Biochemist: The target is a bacterial Peptidase S24/S26A/S26B/S26C domain-containing protein.

Target sequence: MSEDCSYNELYPLQVLDDSMEPEFPEKCVIVIEPSEVCATGAFVVAEAQGERWFRQYISEGESAKRLVALKSGYPDIPLKDGEFKIIGVIVQRNVGRKVKHYHPYIPNGIPPKPVGLA

Starting minibinder sequence: SLSNLEVEVAPRDPNTIVVFPVSEKGTFLGVLMPRNILDLSEDEKFIYYQPFFSFLGYDVTKDSYGGLSKREYERIVRLIERAIREFLRREAQ

Predicted starting complex, target first:
Amino acid sequence: MSEDCSYNELYPLQVLDDSMEPEFPEKCVIVIEPSEVCATGAFVVAEAQGERWFRQYISEGESAKRLVALKSGYPDIPLKDGEFKIIGVIVQRNVGRKVKHYHPYIPNGIPPKPVGLA
Amino acid sequence: SLSNLEVEVAPRDPNTIVVFPVSEKGTFLGVLMPRNILDLSEDEKFIYYQPFFSFLGYDVTKDSYGGLSKREYERIVRLIERAIREFLRREAQ
């Protein structure tokens, strides 16, 4: 019986284009967790239209699912169920020595807040 | 299939290289590896090569080729290592 602890191995990758600027500047390092699921607003690596994409995943209400670039001038990539696959989710970005963490399983990446701002 | 690979020194770290596919479309992400990657053990190399396979959609582990045949796996490793050797030769000139 195998009881190997399954840590999803996190992968540091370097961003080589500007499609996700300003949040992910070209040459920054992102840390990716392998995953086939994510919440809306997550930054992902996904397979769609026969290609691999580093984009933001949007699935809001009754609107069609899509991948969006953060920089203007890149067209949205529409997603049809059964015709795309999330490959991984971004959990961290490093710009030089500055580190930012992401919450790709929480809608729009916002951690739960105290109720009743009283 | 995998296209040609290029290798560059990482920004601000001369001991880290970035290995990436040359493609006209798709994602533009590079895999970070130590500059001395070819001198590392096979287990250590696997740690750095695994993100390349994951990026390509193959869940390669120590016990599985993730849907690749052994021949396909070995071919991709050879492409990675050839690109790195060629980069190192150019730098030695």
């Amino acid at each position: 019986m195998s009881e190997d602890c399954s840590y999803n191995e996190l992968y540091p990758l370097q961003v080589l284009d500007d499609s996700m600027e300003p949040e992910f500047p070209e040459k920054c390092v992102i840390v990716i967790e392998p995953s086939e699921v994510c919440a809306t607003g997550a930054f992902v690596v996904a397979e769609a239209q026969g290609e691999r994409w580093f984009r933001q995943y949007i699935s809001e209400g009754e609107s069609a699912k899509r991948l969006v670039a953060l920089k203007s001038g890149y067209p949205d990539i529409p997603l049809k169920d059964g015709e795309f696959k999330i490959i991984g989710v971004i959990v961290q970005r490093n710009v030089g020595r500055k580190v930012k963490h992401y919450h790709p399983y929480i809608p729009n990446g916002i951690p739960p807040k105290p109720v009743g701002l009283a | 299939s995998l296209s040609n690979l290029e290798v560059e020194v990482a920004p601000r770290d001369p001991n880290t290289i970035v290995v990436f596919p040359v493609s006209e479309k798709g994602t533009f992400l590079g895999v970070l590896m130590p500059r001395n990657i070819l001198d590392l053990s096979e287990d250590e190399k696997f740690i750095y090569y695994q993100p390349f396979f994951s990026f390509l959609g193959y869940d390669v582990t120590k016990d599985s080729y993730g849907g690749l045949s052994k021949r396909e796996y070995e071919r991709i490793v050879r492409l990675i290592e050839r690109a790195i050797r060629e980069f190192l030769r150019r730098e030695a000139q």

Structural biologist: All the structures and binding outcomes we discuss are computed, and none is measured.

Biochemist: The first trial is F55G, in the binder's first helix. What does it do?

Structural biologist: The starting design has no reliable placement on the target, so I can't assign partners to F55. The mutant ranks lower, and the start remains the reference, meaning the best design so far. Glycine removes a large hydrophobic side chain and tends to destabilize helices, and either effect could matter.

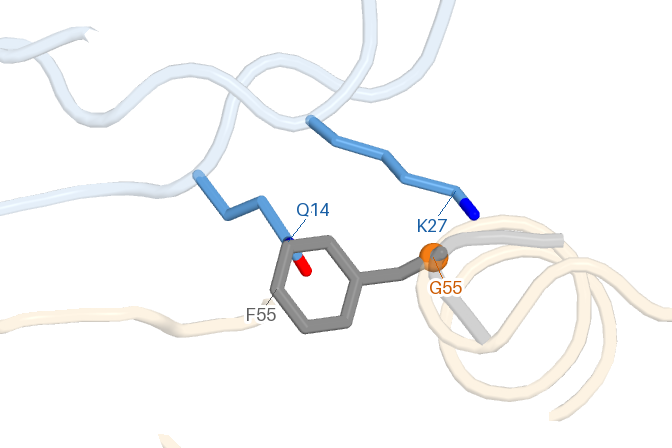
F55G near target Q14 and K27, with the old binder laid onto the new pose, the old side chain in gray, the new residue in orange and target residues in blue. Here and below, any dashes link polar atoms that lie close in one sampled model; the text counts only contacts that most of the models share.

Biochemist: What about L29M, in the binder's third strand?

Structural biologist: The partners of L29 are equally uncertain. The modelled interaction gets weaker, and the pose stays unresolved. Methionine is also hydrophobic, though longer and more flexible, so hydrophobicity alone may not be enough here.

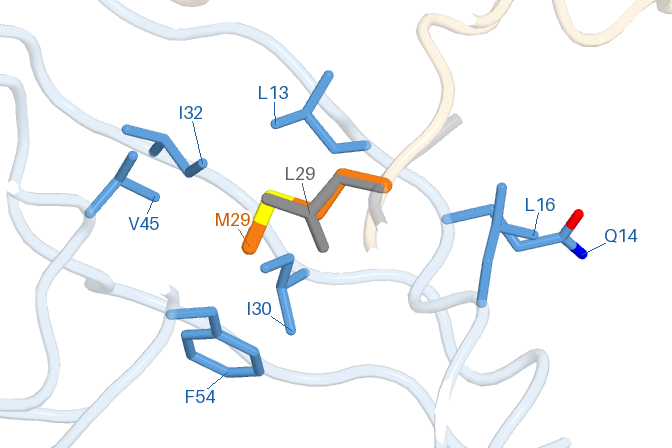
L29M among target residues including L13, V45 and F54.

Biochemist: And L29V, at the same position?

Structural biologist: It also ranks below the reference, again without a dependable pose. Valine suits strands but has a shorter reach. Taken with methionine, that suggests leucine's particular shape matters.

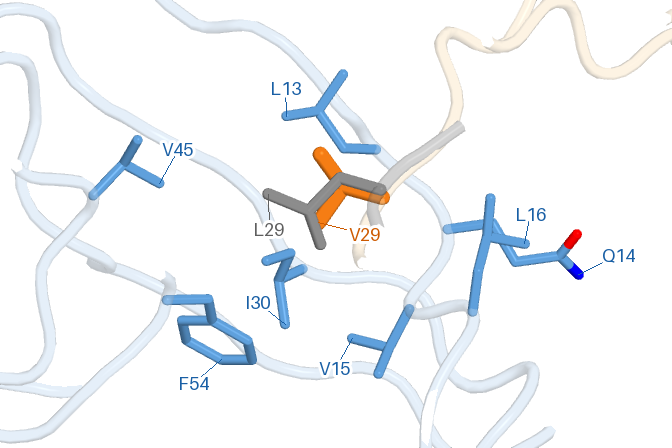
L29V with nearby target residues including L13, V15 and F54.

Biochemist: Further along that strand, how does L32V fare?

Structural biologist: I can't place L32 against the target in the reference either. With valine, the modelled interface deteriorates. The shorter side chain might lose some packing, but there are no trustworthy contacts to show it.

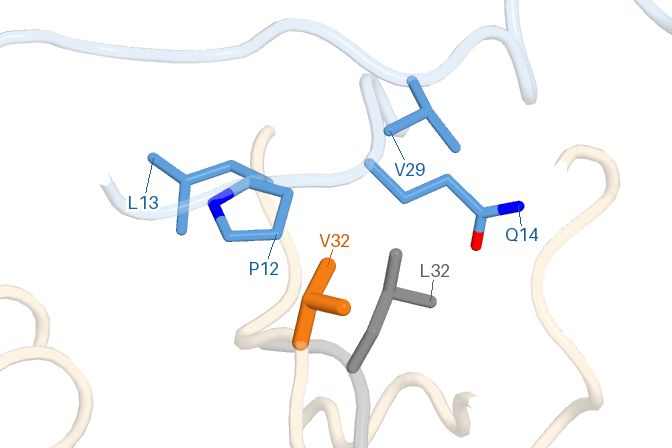
L32V beside target P12, L13, Q14 and V29.

Biochemist: What happens when G30N adds a side chain between those two positions?

Structural biologist: Binder G30 has no assignable partner at this stage, and the mutation ranks lower. Asparagine may take up space that glycine leaves free, although the placement is too uncertain to tell.

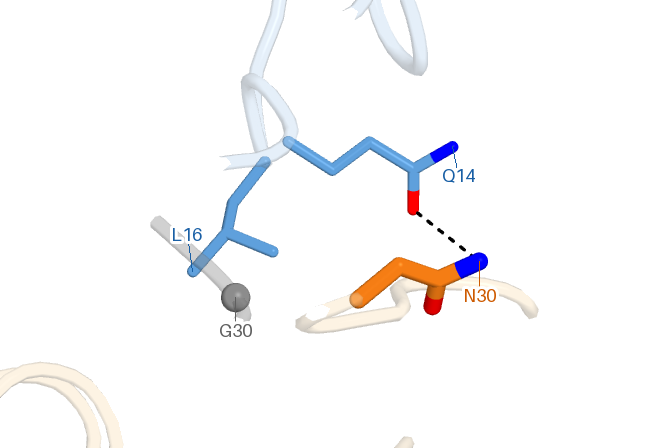
G30N next to target Q14 and L16.

Biochemist: And with a ring there, in G30H?

Structural biologist: The modelled interaction is again weaker than the reference's, and the binder still has no settled position. This fits a preference for glycine's small size or its backbone freedom.

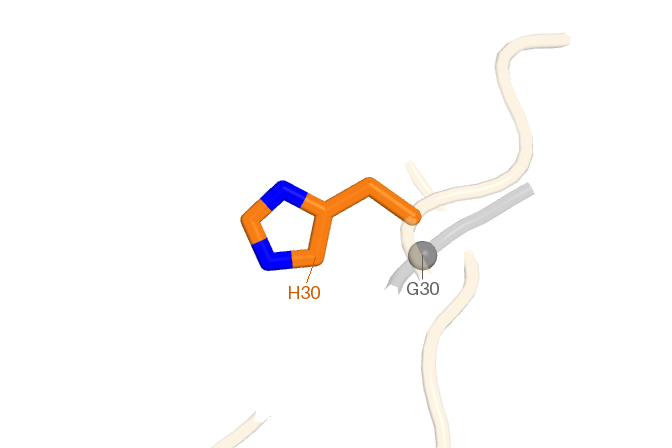
G30H with the old binder laid onto the new pose and no target residue close enough to draw.

Biochemist: How does L32D compare?

Structural biologist: Replacing that same unplaced leucine with aspartate ranks lower, so we keep the starting design. The pose is still too doubtful to explain why, but aspartate is both charged and a poor strand former.

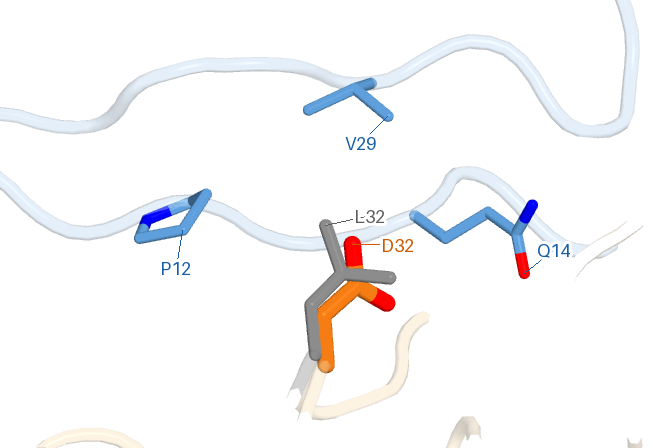
L32D alongside target P12, Q14 and V29.

Biochemist: Next is F28R, in the binder loop just before that strand. What is predicted?

Structural biologist: F28 has no contacts I can rely on. With arginine, the modelled interaction gets far stronger, and this becomes the reference. The binder now takes a defined pose, with R28 lying against target L16 and their backbones hydrogen bonded. The R28 backbone also bonds to target D17. A positive side chain plausibly suits this acidic neighbor better than an aromatic ring does, though no salt bridge is predicted.

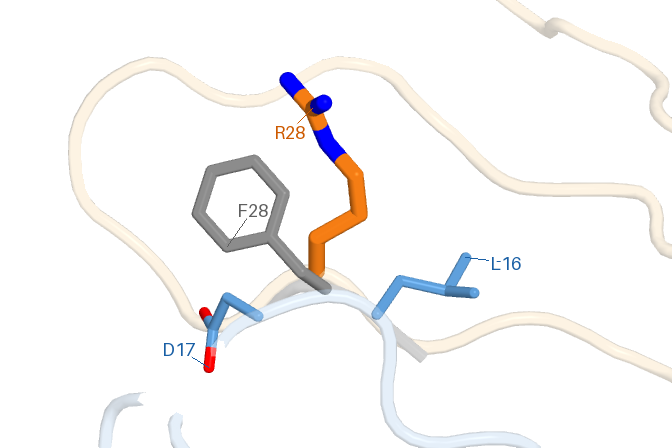
F28R with target L16 and D17.

Biochemist: With R28 in place, what does P11Y do in the binder's first strand?

Structural biologist: P11 rests against target Q14 and K27. The mutant ranks higher and is carried forward. The tyrosine itself makes no lasting target contact, but neighboring binder R12 now touches target Q14 and hydrogen bonds to it and to the K27 backbone. Meanwhile, binder V31 and L32 lose contact with target L13 and P12, respectively. The benefit looks indirect, perhaps because removing proline lets the strand adjust.

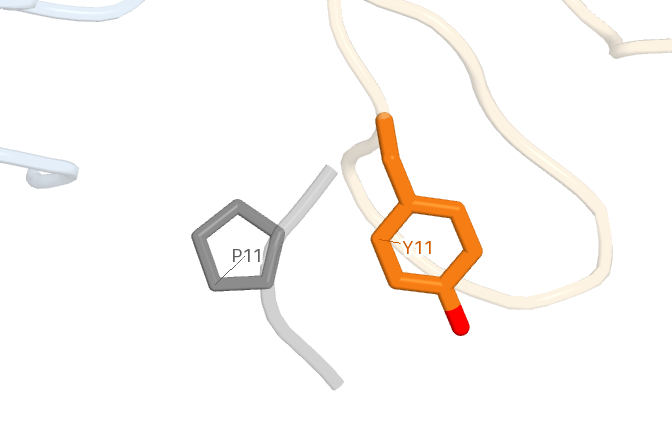
P11Y with the old binder superimposed on the new pose and no target residue near enough to show.

Biochemist: Back in the binder loop, what about T27Y?

Structural biologist: T27 pairs its backbone with that of target R52, nestles against W53 and F54, and hydrogen bonds to R55 and the F54 backbone. The modelled interface deteriorates sharply with tyrosine. Y27 keeps the backbone pairing but touches only R52, and binder R28 trades its hydrogen bond to target D17 for simple contact. New contacts from binder K25 to target W53 and binder V31 to target L13 don't compensate. Threonine probably fits a tight polar site where tyrosine's hydroxyl sits too far out to substitute.

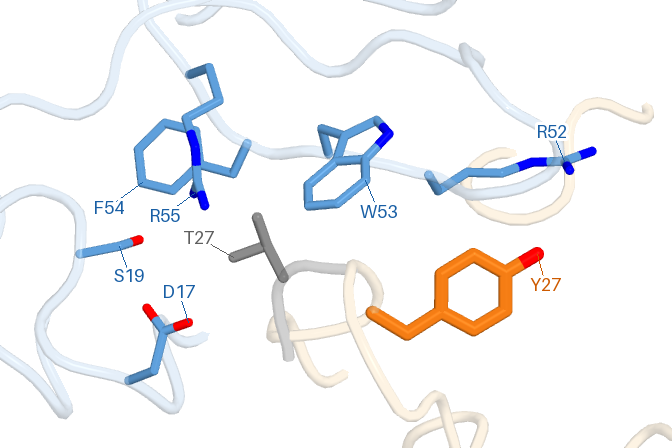
T27Y among target residues including R52, W53, F54 and R55.

Biochemist: How does F20K, in the binder's second strand, turn out?

Structural biologist: F20 lies against target L16, and the lysine variant ranks lower. K20 still reaches L16, but binder R12 loses its bond to the target K27 backbone. Elsewhere, binder V31 gains contact with target L13, and the backbones of binder F55 and L56 bond to target R52. Despite those gains, a charged, flexible chain is probably a poorer cover for leucine than a phenyl ring.

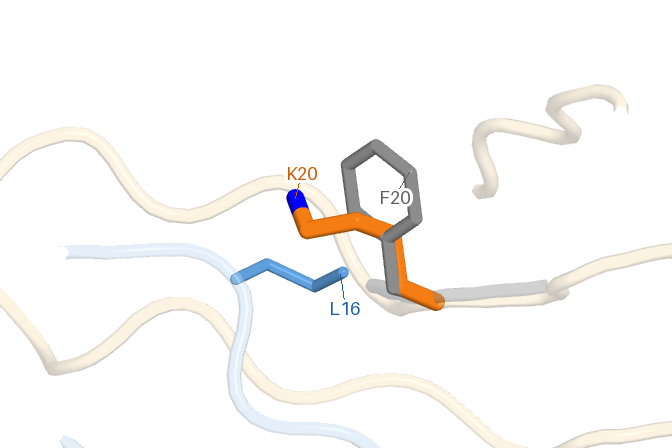
F20K beside target L16.

Biochemist: What comes of P51W, in the binder's first helix?

Structural biologist: P51 touches target Y11. The modelled interface improves with tryptophan, making this the reference. W51 spans target Y11 and P12, and binder R28 adds contact with target D17, although binder R12 gives up both hydrogen bonds to the target. The broad ring likely covers this patch more fully, and removing proline may also help the helix.

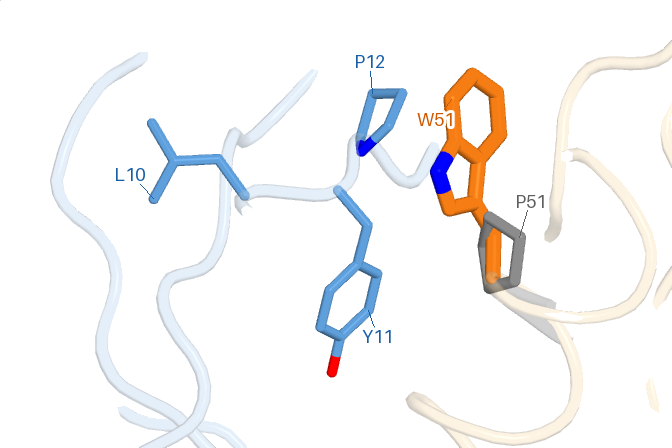
P51W with target L10, Y11 and P12.

Biochemist: What does G30H do in this background?

Structural biologist: Binder G30 now has a backbone-to-backbone hydrogen bond with target Q14. Histidine ranks far lower, and the binder can no longer be placed reliably. I infer that the strands approach too closely here to leave room for a side chain, which would fit the earlier trials too.

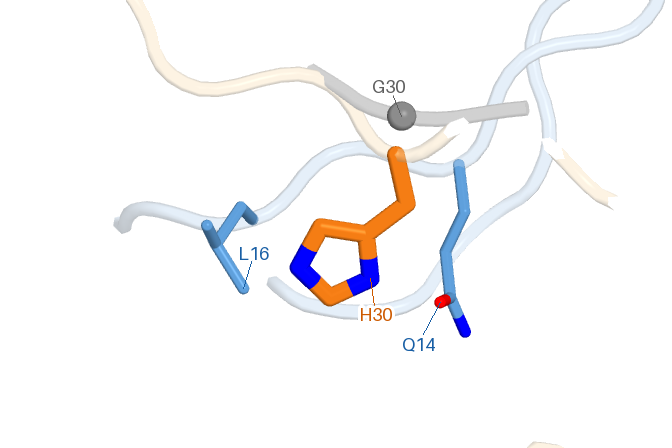
G30H near target Q14 and L16.

Biochemist: And R28W?

Structural biologist: Binder R28 touches target L16 and D17 and hydrogen bonds to both through its backbone. With tryptophan, the modelled interaction gets much weaker. W28 keeps the L16 backbone bond and D17 contact, reaches target R52, W53 and F54, and bonds to the R52 backbone. However, the pose shifts: among other changes, binder V18 moves from target L16 to Q14, and binder S23 loses its bond to target E51. Both aromatics fare much worse than arginine here, suggesting that a bulky ring disturbs how the loop sits, even when it finds new partners.

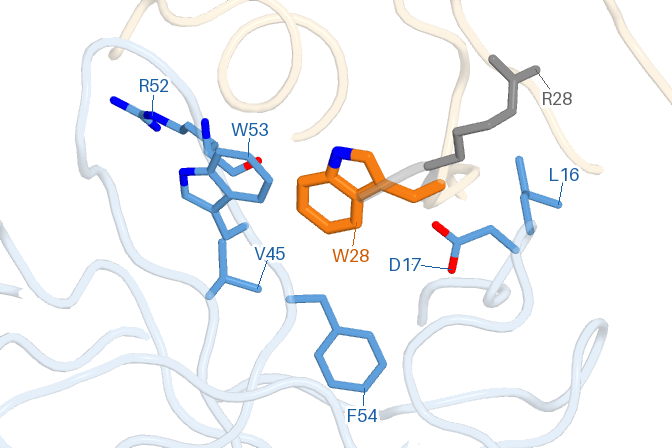
R28W amid target L16, D17, V45, R52, W53 and F54.

Biochemist: What does Q50R change in the binder's first helix?

Structural biologist: Q50 has no persistent target partner. The ranking is essentially unchanged, so the reference stays. R50 forms a salt bridge with target E9 and a hydrogen bond to the target S6 backbone. At the rim of the interface, such bonds may only just repay the cost of displacing water and ordering a long side chain.

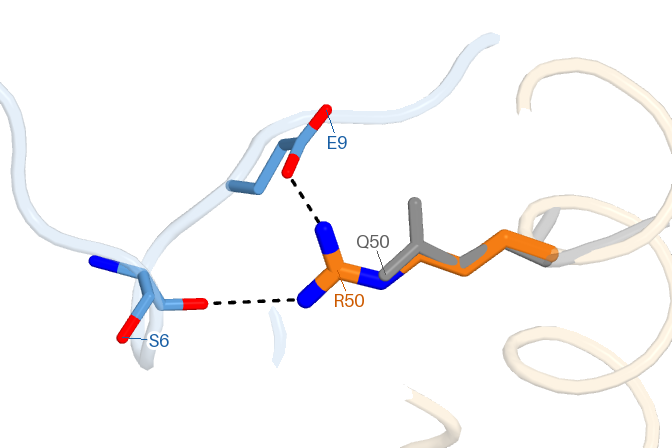
Q50R with target S6 and E9.

Biochemist: And S54R, a turn along the helix?

Structural biologist: Binder S54 touches target Y11 and hydrogen bonds to it through its backbone. The mutant ranks about level with the reference and isn't kept. R54 still touches Y11, without that bond, and now contacts target E9 and bonds to its backbone. It looks like an even exchange.

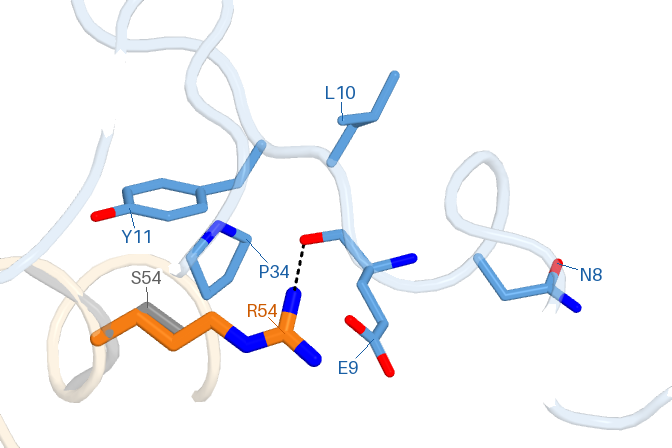
S54R near target residues including E9, L10 and Y11.

Biochemist: How does G30Q fare?

Structural biologist: Binder G30 pairs with the target Q14 backbone in the reference. The modelled interface deteriorates severely with glutamine, leaving no dependable pose. Even a flexible side chain seems to be too much for this spot.

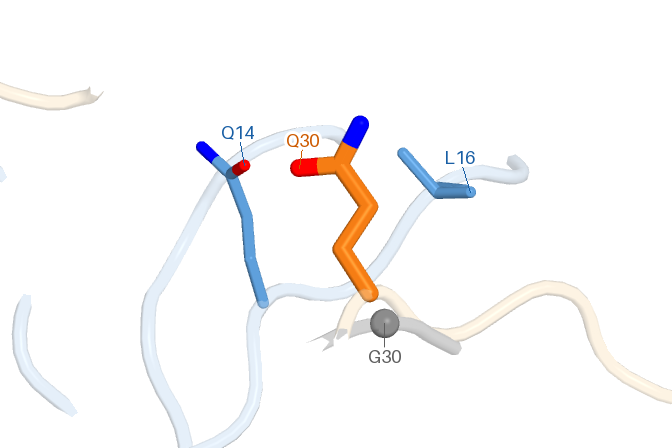
G30Q alongside target Q14 and L16.

Biochemist: What about the charge reversal E24K, in the binder loop?

Structural biologist: E24 sits near target E51, another negative residue. The modelled interaction holds about steady, and the reference is retained. K24 only grazes E51, while binder R28 loses some contact with target D17. The original repulsion may be mild, perhaps screened by water, leaving little to gain.

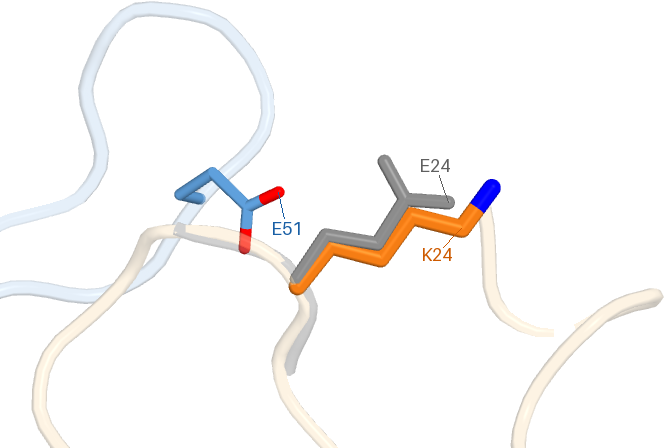
E24K beside target E51.

Biochemist: Which design ranks highest overall?

Structural biologist: The one carrying P11Y/F28R/P51W, which ranks far above the start and has a confidently predicted interface.

Its sequence is: SLSNLEVEVAYRDPNTIVVFPVSEKGTRLGVLMPRNILDLSEDEKFIYYQWFFSFLGYDVTKDSYGGLSKREYERIVRLIERAIREFLRREAQ

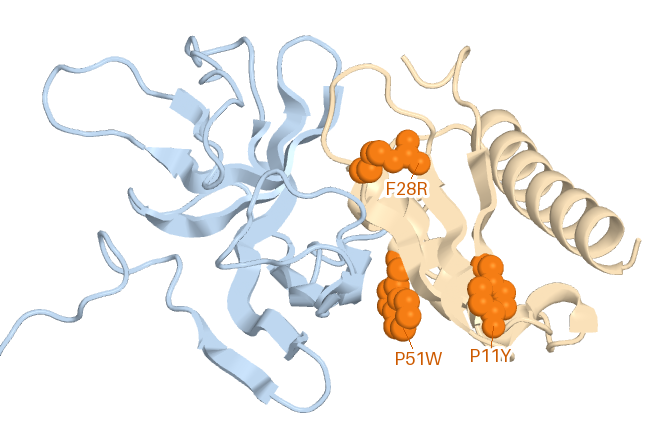
The whole final complex, with the target in pale blue, the binder in pale orange and the P11Y/F28R/P51W side chains as orange spheres.

Biochemist: So what does this target want from a binder?

Structural biologist: The predictions favor close backbone pairing, from binder T27 to target R52, binder R28 to target L16, and binder G30 to target Q14. That stretch does best with a small hydrogen-bonding threonine at 27, arginine at 28 and glycine at 30.

Around it, they favor hydrophobic cover. Binder V18 and F20 meet target L16, binder L29 meets target L13, V15 and F54, and binder F55 meets target L13, V45 and R52. Binder L32 lies against target Q14. Leucine is preferred at 29 and 32, and phenylalanine over glycine at 55, though those comparisons come from designs with uncertain poses. Tryptophan at binder position 51 suits target Y11 and P12, while tyrosine at binder position 11 seems to help indirectly.

The predictions argue against adding a side chain at binder position 30, placing aromatic rings at 27 or 28, or swapping in lysine at 20 or aspartate at 32. Extra positive charge at 24, 50 or 54 makes little predicted difference, even where it creates a salt bridge.